Editing an antibody Fv against a Chloroflexota cupin domain

The starting design is an antibody Fv that sits on strands and loops of a cupin domain-containing protein from Chloroflexota, using all three heavy-chain CDR loops and the first and third of the light chain. Every structure and change in binding described here is predicted, not measured.

Target sequence: MTPILYPNWKEKVVFSAAGPQPQTLVETDKFKAVLVGLEAGQKIPQHPAPIAVYHFLEGTGWMIVNGERFAVAPGVTVVAPHGAKRGVEAETRIAFLGVHGSSGQ

Starting design: VH: EVQLQESGPGLVKPSETLSLTCTVSGFSISSNSVSWVRQPPGKGLEWLGVMFSDDDPYYNSVFKSRLTISKDNSKNQVSLKLSSVTAADTAVYYCARLRLADPKWIYWGQGTLVTVSS VL: DIVLTQSPDSLAVSLGERATINCRASESASVARLDALHWFQQKPGQPPKLLIYRASNRASGIPDRFSGSGSRTDFTLTISSLQAEDVAVYYCHQVLKPPQTFGGGTKVEIK

Co-folded model of the target and the binder:
């Protein structure tokens, strides 16, 4: 695999009035990394997924993990366990980096 | 223009259910939360609960056994029910939009007095 | 639950003098650089009015004599030169996590 440089996450992230548009940075058989943008008032409904790390780059809002709400802002990191339902609600425009394990365990 | 307006009976008998409606204009409750706050005469503000935009209410544990918050997204309304009321539930009831970040989205209703009396 | 304790409960200040109100949180009301604490002013018969948001930012139309400071567990509202129209009850309010609690209030009066 050749190294990949993303010099500015702001140039990669996509914000859309139609809803969140995840932008894949890398996907392997072990993990996937995405940049996700949400406009103010948009949300990612709670859904189960593999273990993941979410690092918030811009904006404020909520991350929900198994019904528990965590306030998020730039610099906040949330770890969602494997199988936990997680979602995001944007109060302002939000951008985050998500890294999650493969669904194969 | 953003407005929140509380409505409902101003007098409720003891042991009965207090029922209020917050009618919202200027923003959608399907993408914004709405909180209920009350203030007994001469006392401080008490946070009762919130209806989040994902239709998931959260209740103050002090009131949880008696409190129901519900919403009708099509009417842009959030409702409050408090059962088994006593004189201690006499208060001005507010609905409000209380936010983490942006102050231009923090709004209060005018409040409605509910008196619990026989 | 994050319990907010305001001090003092009441405060009498001469016109033109400084009024200082403290709010202490039982656990952090901040995450990263987000101070999720607001200050409201309430006059009789009115709903609360936003003065300061996110600990230190003046809301639109609020005079420069109002300022807020602090982070995490200790927050302060200062009125640098009290005016007659500042007679009110002041509340701190945390929005970091539910239940989104209020402080007990501080009544400010003219001495």

Numbering is sequential along each chain. Binder residues are marked heavy or light, and all others belong to the target. In CDR-H3, heavy Leu100 lies against Gly61, Trp62, Ala71 and Glu91, while heavy Arg99 forms a salt bridge with Glu91. The other heavy loops reach Lys43 and Arg69, and the light chain covers a largely nonpolar patch that includes Trp62, Ala71, Ala73 and Val76.

The first design changes heavy leucine 100 to phenylalanine and light glutamine 100 to glutamate, and is expected to be a much weaker binder than the start. The edits put a rigid ring in the leucine's place and a charge where the glutamine grazed Trp62. No reliable pose emerges, so contacts cannot explain the loss.

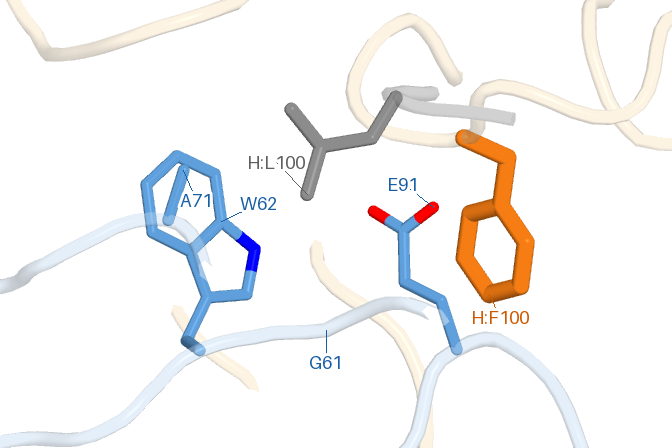
Heavy leucine 100 to phenylalanine, laid onto the earlier pose, with the old side chain gray, the new one orange, and target Gly61, Trp62, Ala71 and Glu91 blue. Dashes in these pictures mark polar contacts in a single prediction; the text goes by what most predictions agree on, which may be fewer bonds.

Changing heavy serine 30 to aspartate and heavy tryptophan 105 to serine is expected to give a stronger binder, and this design becomes the incumbent. In CDR-H1, heavy Asp30 keeps the backbone hydrogen bond to Lys43 and adds a salt bridge to its positive side chain. Heavy position 105 has no lasting contact before or after, while heavy Asp56 now pairs with Arg69. Better charge matching may help, but neither edit is tested alone.

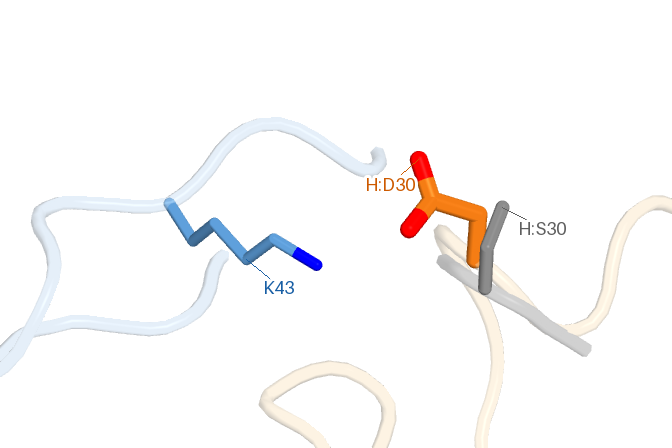
Heavy serine 30 to aspartate, with target Lys43.

With light valine 95 to proline, the next design is expected to be a stronger binder and replaces the incumbent. Both residues only brush Trp62 from CDR-L3. Elsewhere, light Ala32 gains Gly75, light Leu34 leaves Thr60 and heavy Asp56 loses its salt bridge. These contacts do not explain the gain, though proline may steady the loop.

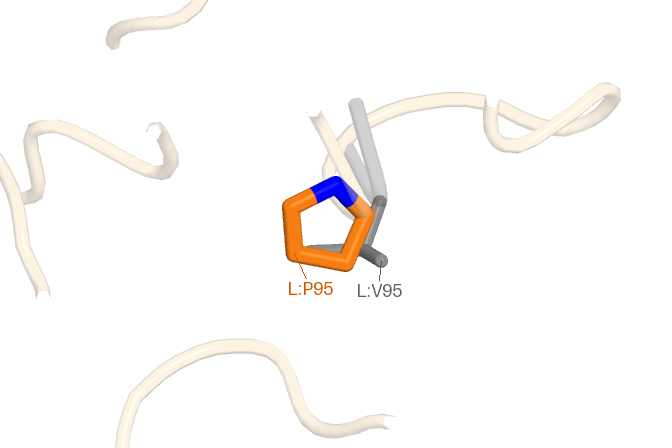
Light valine 95 to proline, with no target residue near enough to draw.

Heavy leucine 100 to isoleucine, with light alanine 29 to valine, is expected to make a much weaker binder. Isoleucine keeps Trp62 and the backbone hydrogen bond to Glu91 but no longer packs against Gly61, Ala71 or Glu91, and heavy Phe52 loses Trp62. Light position 29 makes no steady contact either way. Branching next to the backbone may fit this surface poorly.

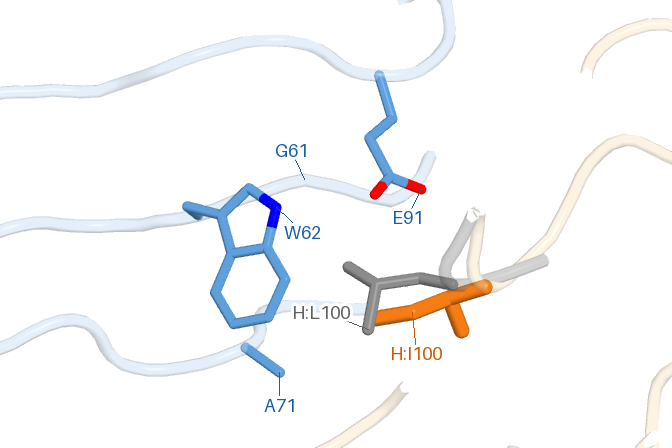
Heavy leucine 100 to isoleucine, with target Gly61, Trp62, Ala71 and Glu91.

A design combining heavy serine 31 to aspartate and heavy serine 53 to glycine is expected to be a weaker binder. The aspartate still rests on Gly41, the glycine keeps the backbone hydrogen bond to Lys43, and heavy Asp56 regains Arg69. The contacts leave the loss unexplained, although glycine could loosen CDR-H2.

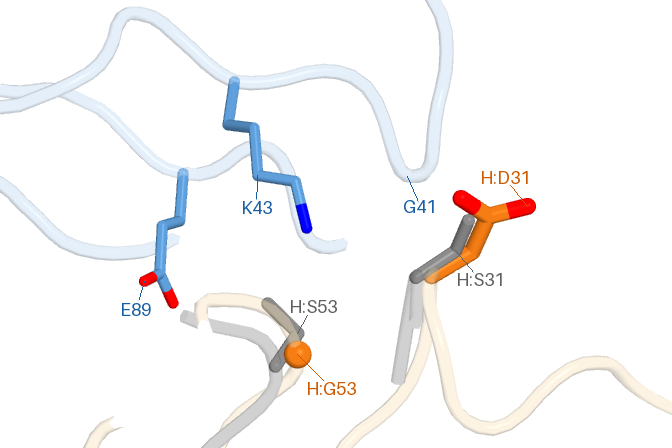
Heavy serine 53 to glycine and serine 31 to aspartate, with target Gly41, Lys43 and Glu89.

When heavy arginine 99 goes to histidine and heavy leucine 100 to phenylalanine, a much weaker binder is expected. Histidine hydrogen-bonds to Glu91 but lacks the salt bridge. Phenylalanine covers Thr60, Gly61, Trp62 and Ala71, yet gives up both the packing and the backbone hydrogen bond with Glu91, suggesting that the larger ring displaces the loop.

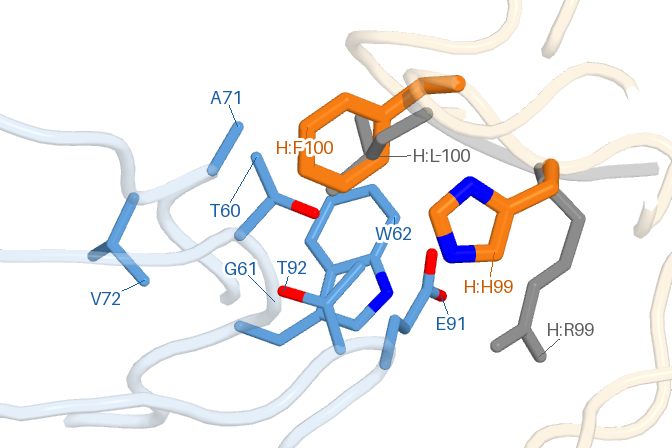
Heavy leucine 100 to phenylalanine and arginine 99 to histidine, with target residues including Thr60, Trp62, Ala71 and Glu91.

On its own, heavy arginine 99 to glycine is expected to leave binding about the same, so the incumbent stays. The arginine's salt bridge and hydrogen bond to Glu91 vanish, along with some packing elsewhere. New hydrogen bonds may compensate, joining heavy Ser31 to Gly41, heavy Ser53 to Glu89 and the heavy Ala101 backbone to Glu91.

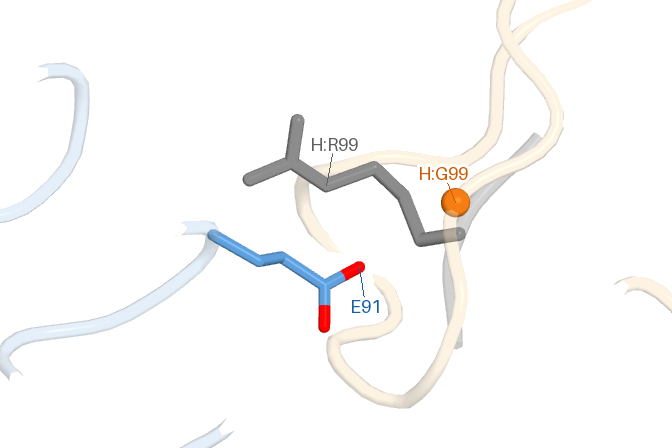
Heavy arginine 99 to glycine, with target Glu91.

Light alanine 29 to valine, now paired with light proline 99 to lysine, is expected to make a stronger binder, and both edits enter the incumbent. Neither position holds a steady target contact before or after. However, heavy Asp56 and heavy Tyr58 engage Arg69, and the heavy Ala101 backbone bonds to Glu91. The effect is presumably indirect, perhaps through how the loops settle.

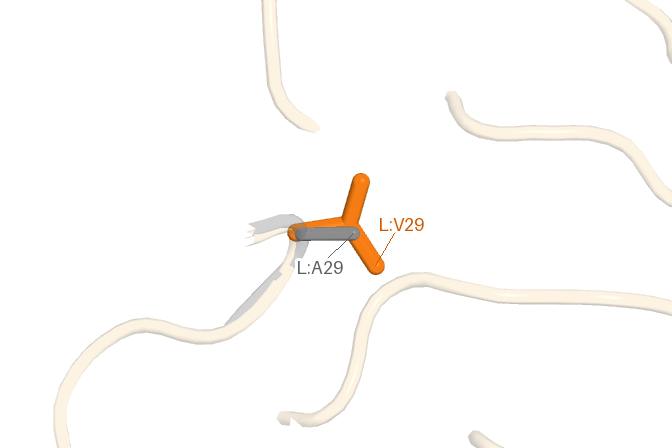
Light alanine 29 to valine, with no target residue near enough to draw.

The design with heavy arginine 99 to glutamate is expected to be a weaker binder. The side chain still touches Glu91, but a like charge replaces the salt bridge, and heavy Leu100 stops packing there. Since glycine is tolerated at this position, repulsion is a likelier cause than the missing arginine.

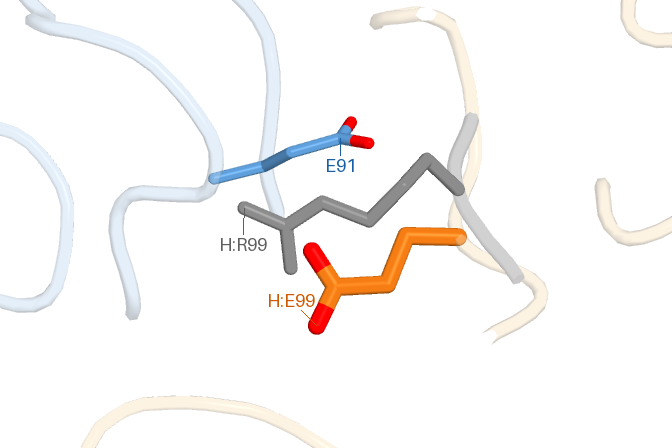
Heavy arginine 99 to glutamate, with target Glu91.

Together, heavy aspartate 56 to arginine and heavy leucine 100 to glutamate are expected to give a much weaker binder. The pose is too uncertain to assign new contacts. Judging from the incumbent, both edits could bring like charges together, arginine beside Arg69 and glutamate beside Glu91.

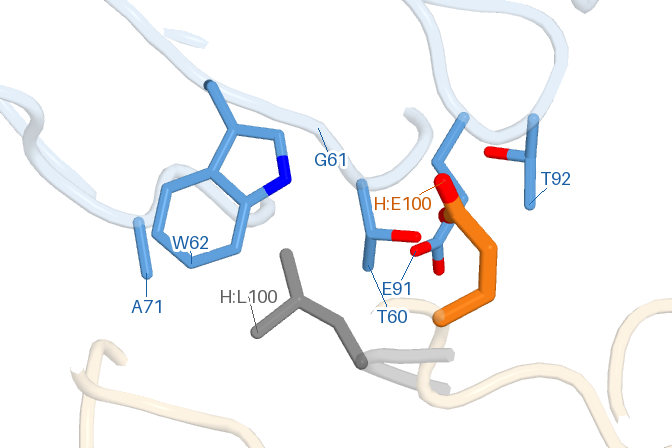
Heavy leucine 100 to glutamate, laid onto the earlier pose, with target residues including Gly61, Trp62, Ala71 and Glu91.

Another design takes heavy serine 31 to asparagine and heavy leucine 100 to isoleucine, and is expected to be a weaker binder. Asparagine stays against Gly41. Isoleucine reaches Trp62, Ala71 and Glu91 but misses Gly61, and Glu91 loses its salt bridge to heavy Arg99 and its hydrogen bond to heavy Ala101. This again suggests that shape matters as well as hydrophobicity.

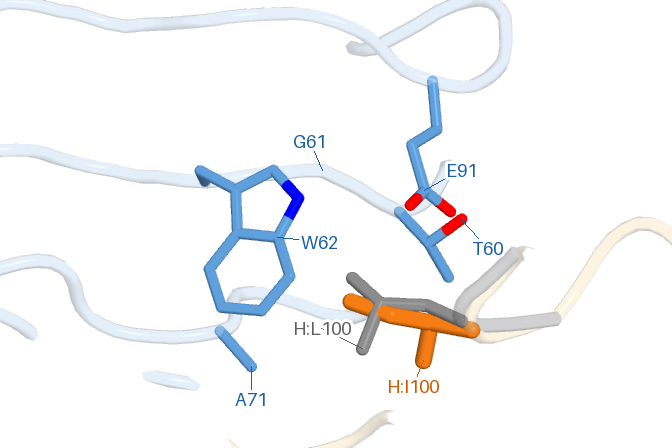
Heavy leucine 100 to isoleucine, with target Thr60, Gly61, Trp62, Ala71 and Glu91.

With heavy aspartate 54 to serine and heavy aspartate 102 to glutamate, a comparable binder is expected, and neither edit is kept. Serine gives up a salt bridge to Arg69 but replaces an unfavorable charge near Glu89 with hydrogen bonding. Heavy Glu102 keeps Thr92 and also reaches Glu91. The gains and losses may cancel.

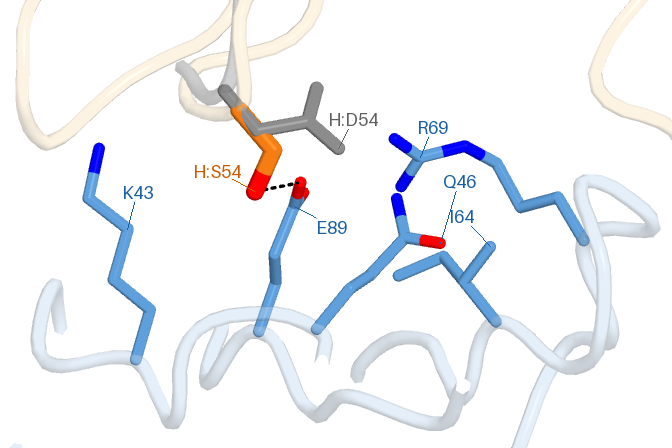
Heavy aspartate 54 to serine, with target residues including Lys43, Arg69 and Glu89.

Changing heavy leucine 100 to valine and light leucine 34 to valine is expected to produce a much weaker binder. Light Val34 still meets Ala73, whereas heavy Val100 retains only the backbone hydrogen bond to Glu91. The heavy Arg99 salt bridge goes too, as does packing on Thr60 and Val76. Valine is probably too short to fill the space left by heavy Leu100.

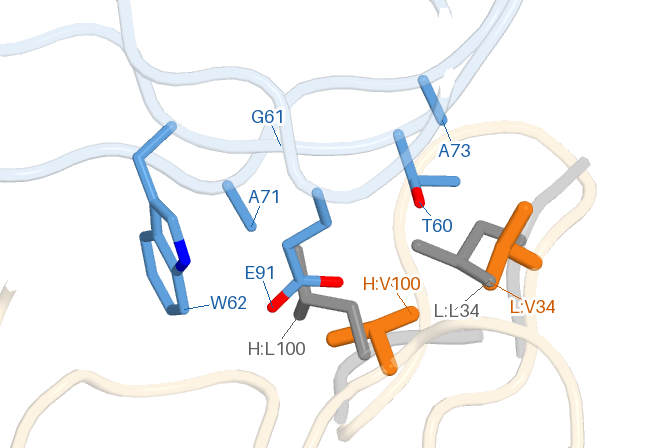
Heavy leucine 100 to valine and light leucine 34 to valine, with target residues including Trp62, Ala71, Ala73 and Glu91.

Heavy aspartate 30 to serine plus heavy arginine 99 to glycine is expected to bind about as well as the incumbent, which stays. The salt bridges to Lys43 and Glu91 disappear, as does the one from heavy Asp56 to Arg69, while heavy Ser105 comes against Glu91. These charge pairs appear dispensable here, which cautions against crediting heavy Asp30 alone for the earlier gain.

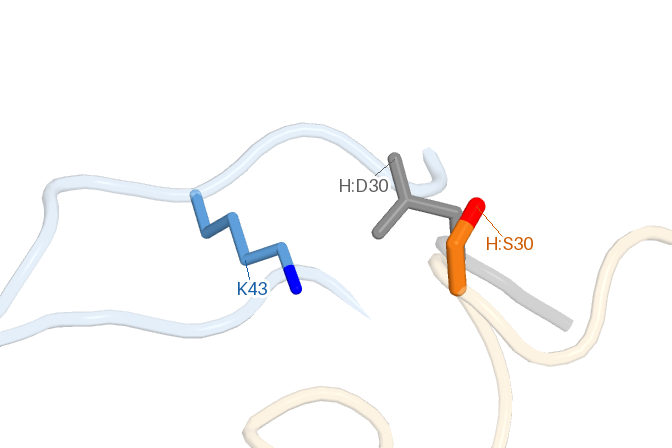
Heavy aspartate 30 to serine, with target Lys43.

From heavy aspartate 30 to tryptophan and heavy tyrosine 58 to aspartate, a weaker binder is expected. Tryptophan keeps the backbone hydrogen bond and lies against Lys43 without pairing with its charge. Heavy Asp58 loses the tyrosine's contact with Arg69, and the heavy Asp56 salt bridge also breaks. Either edit could be responsible.

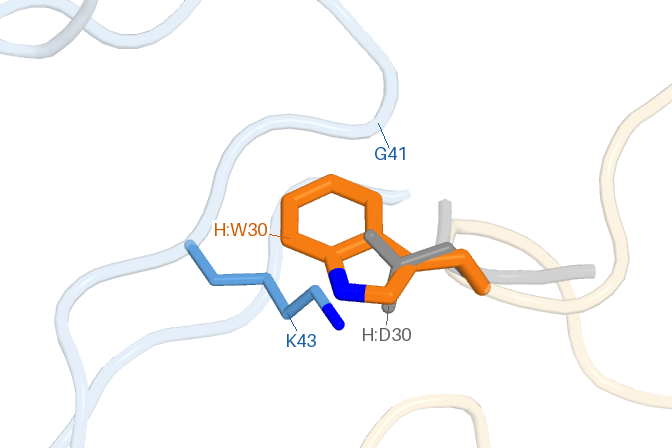
Heavy aspartate 30 to tryptophan, with target Gly41 and Lys43.

The edit of heavy serine 31 to histidine is expected to make little difference to binding and is not kept. Histidine rests on Gly41 as serine does, although heavy Leu100 loses its packing on Glu91. The Gly41 contact seems to accept varied side chains.

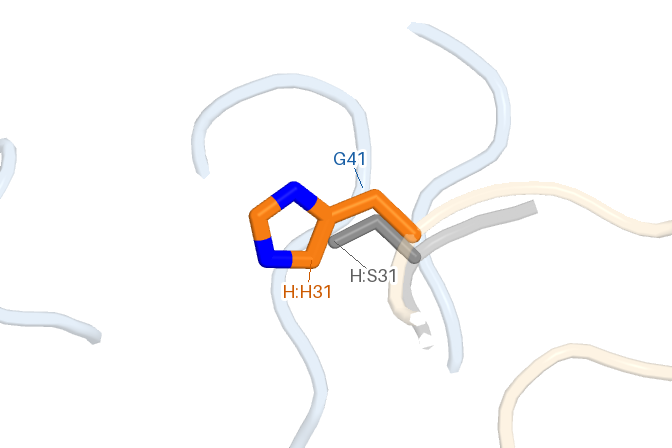
Heavy serine 31 to histidine, with target Gly41.

The best design overall carries heavy serine 30 to aspartate, heavy tryptophan 105 to serine, light alanine 29 to valine, light valine 95 to proline and light proline 99 to lysine. It is expected to be a much stronger binder than the start, and its interface is modelled with confidence.

Final design: VH: EVQLQESGPGLVKPSETLSLTCTVSGFSIDSNSVSWVRQPPGKGLEWLGVMFSDDDPYYNSVFKSRLTISKDNSKNQVSLKLSSVTAADTAVYYCARLRLADPKSIYWGQGTLVTVSS VL: DIVLTQSPDSLAVSLGERATINCRASESVSVARLDALHWFQQKPGQPPKLLIYRASNRASGIPDRFSGSGSRTDFTLTISSLQAEDVAVYYCHQPLKPKQTFGGGTKVEIK

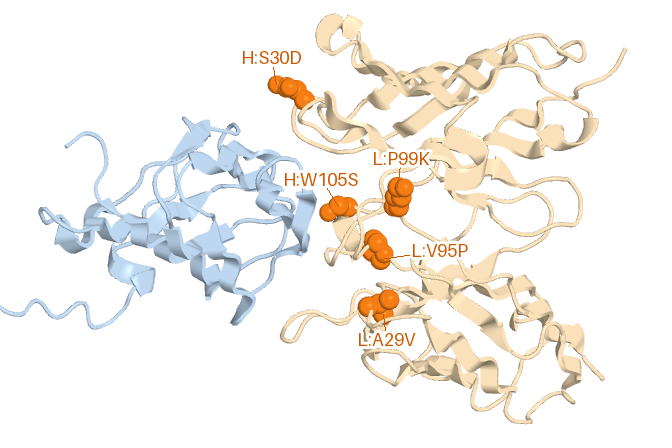
The final complex, with the target pale blue, the binder pale orange and side chains that differ from the start as orange spheres.

For this target, the predictions favor leucine at heavy 100, fitted against Gly61, Trp62 and Ala71 with its backbone bonded to Glu91. Every design with phenylalanine, isoleucine, valine or glutamate there fares worse, though each carries a second edit. Heavy 99 can be arginine or glycine, but a negative charge beside Glu91 is best avoided.

Around that center, the predictions favor aromatic heavy Phe52 and Tyr58 against Arg69, with nonpolar light Val31, Ala32, Leu34, Leu96 and Pro98 covering the neighboring patch. Aspartates at heavy 30, 54 and 56 complement Lys43 and Arg69, though none of their salt bridges appears essential. Heavy Asp31 with Gly53 is disfavored, as is heavy Trp30 with Asp58. Positions with little direct contact also count: the predictions favor proline at light 95, and valine at light 29 together with lysine at light 99.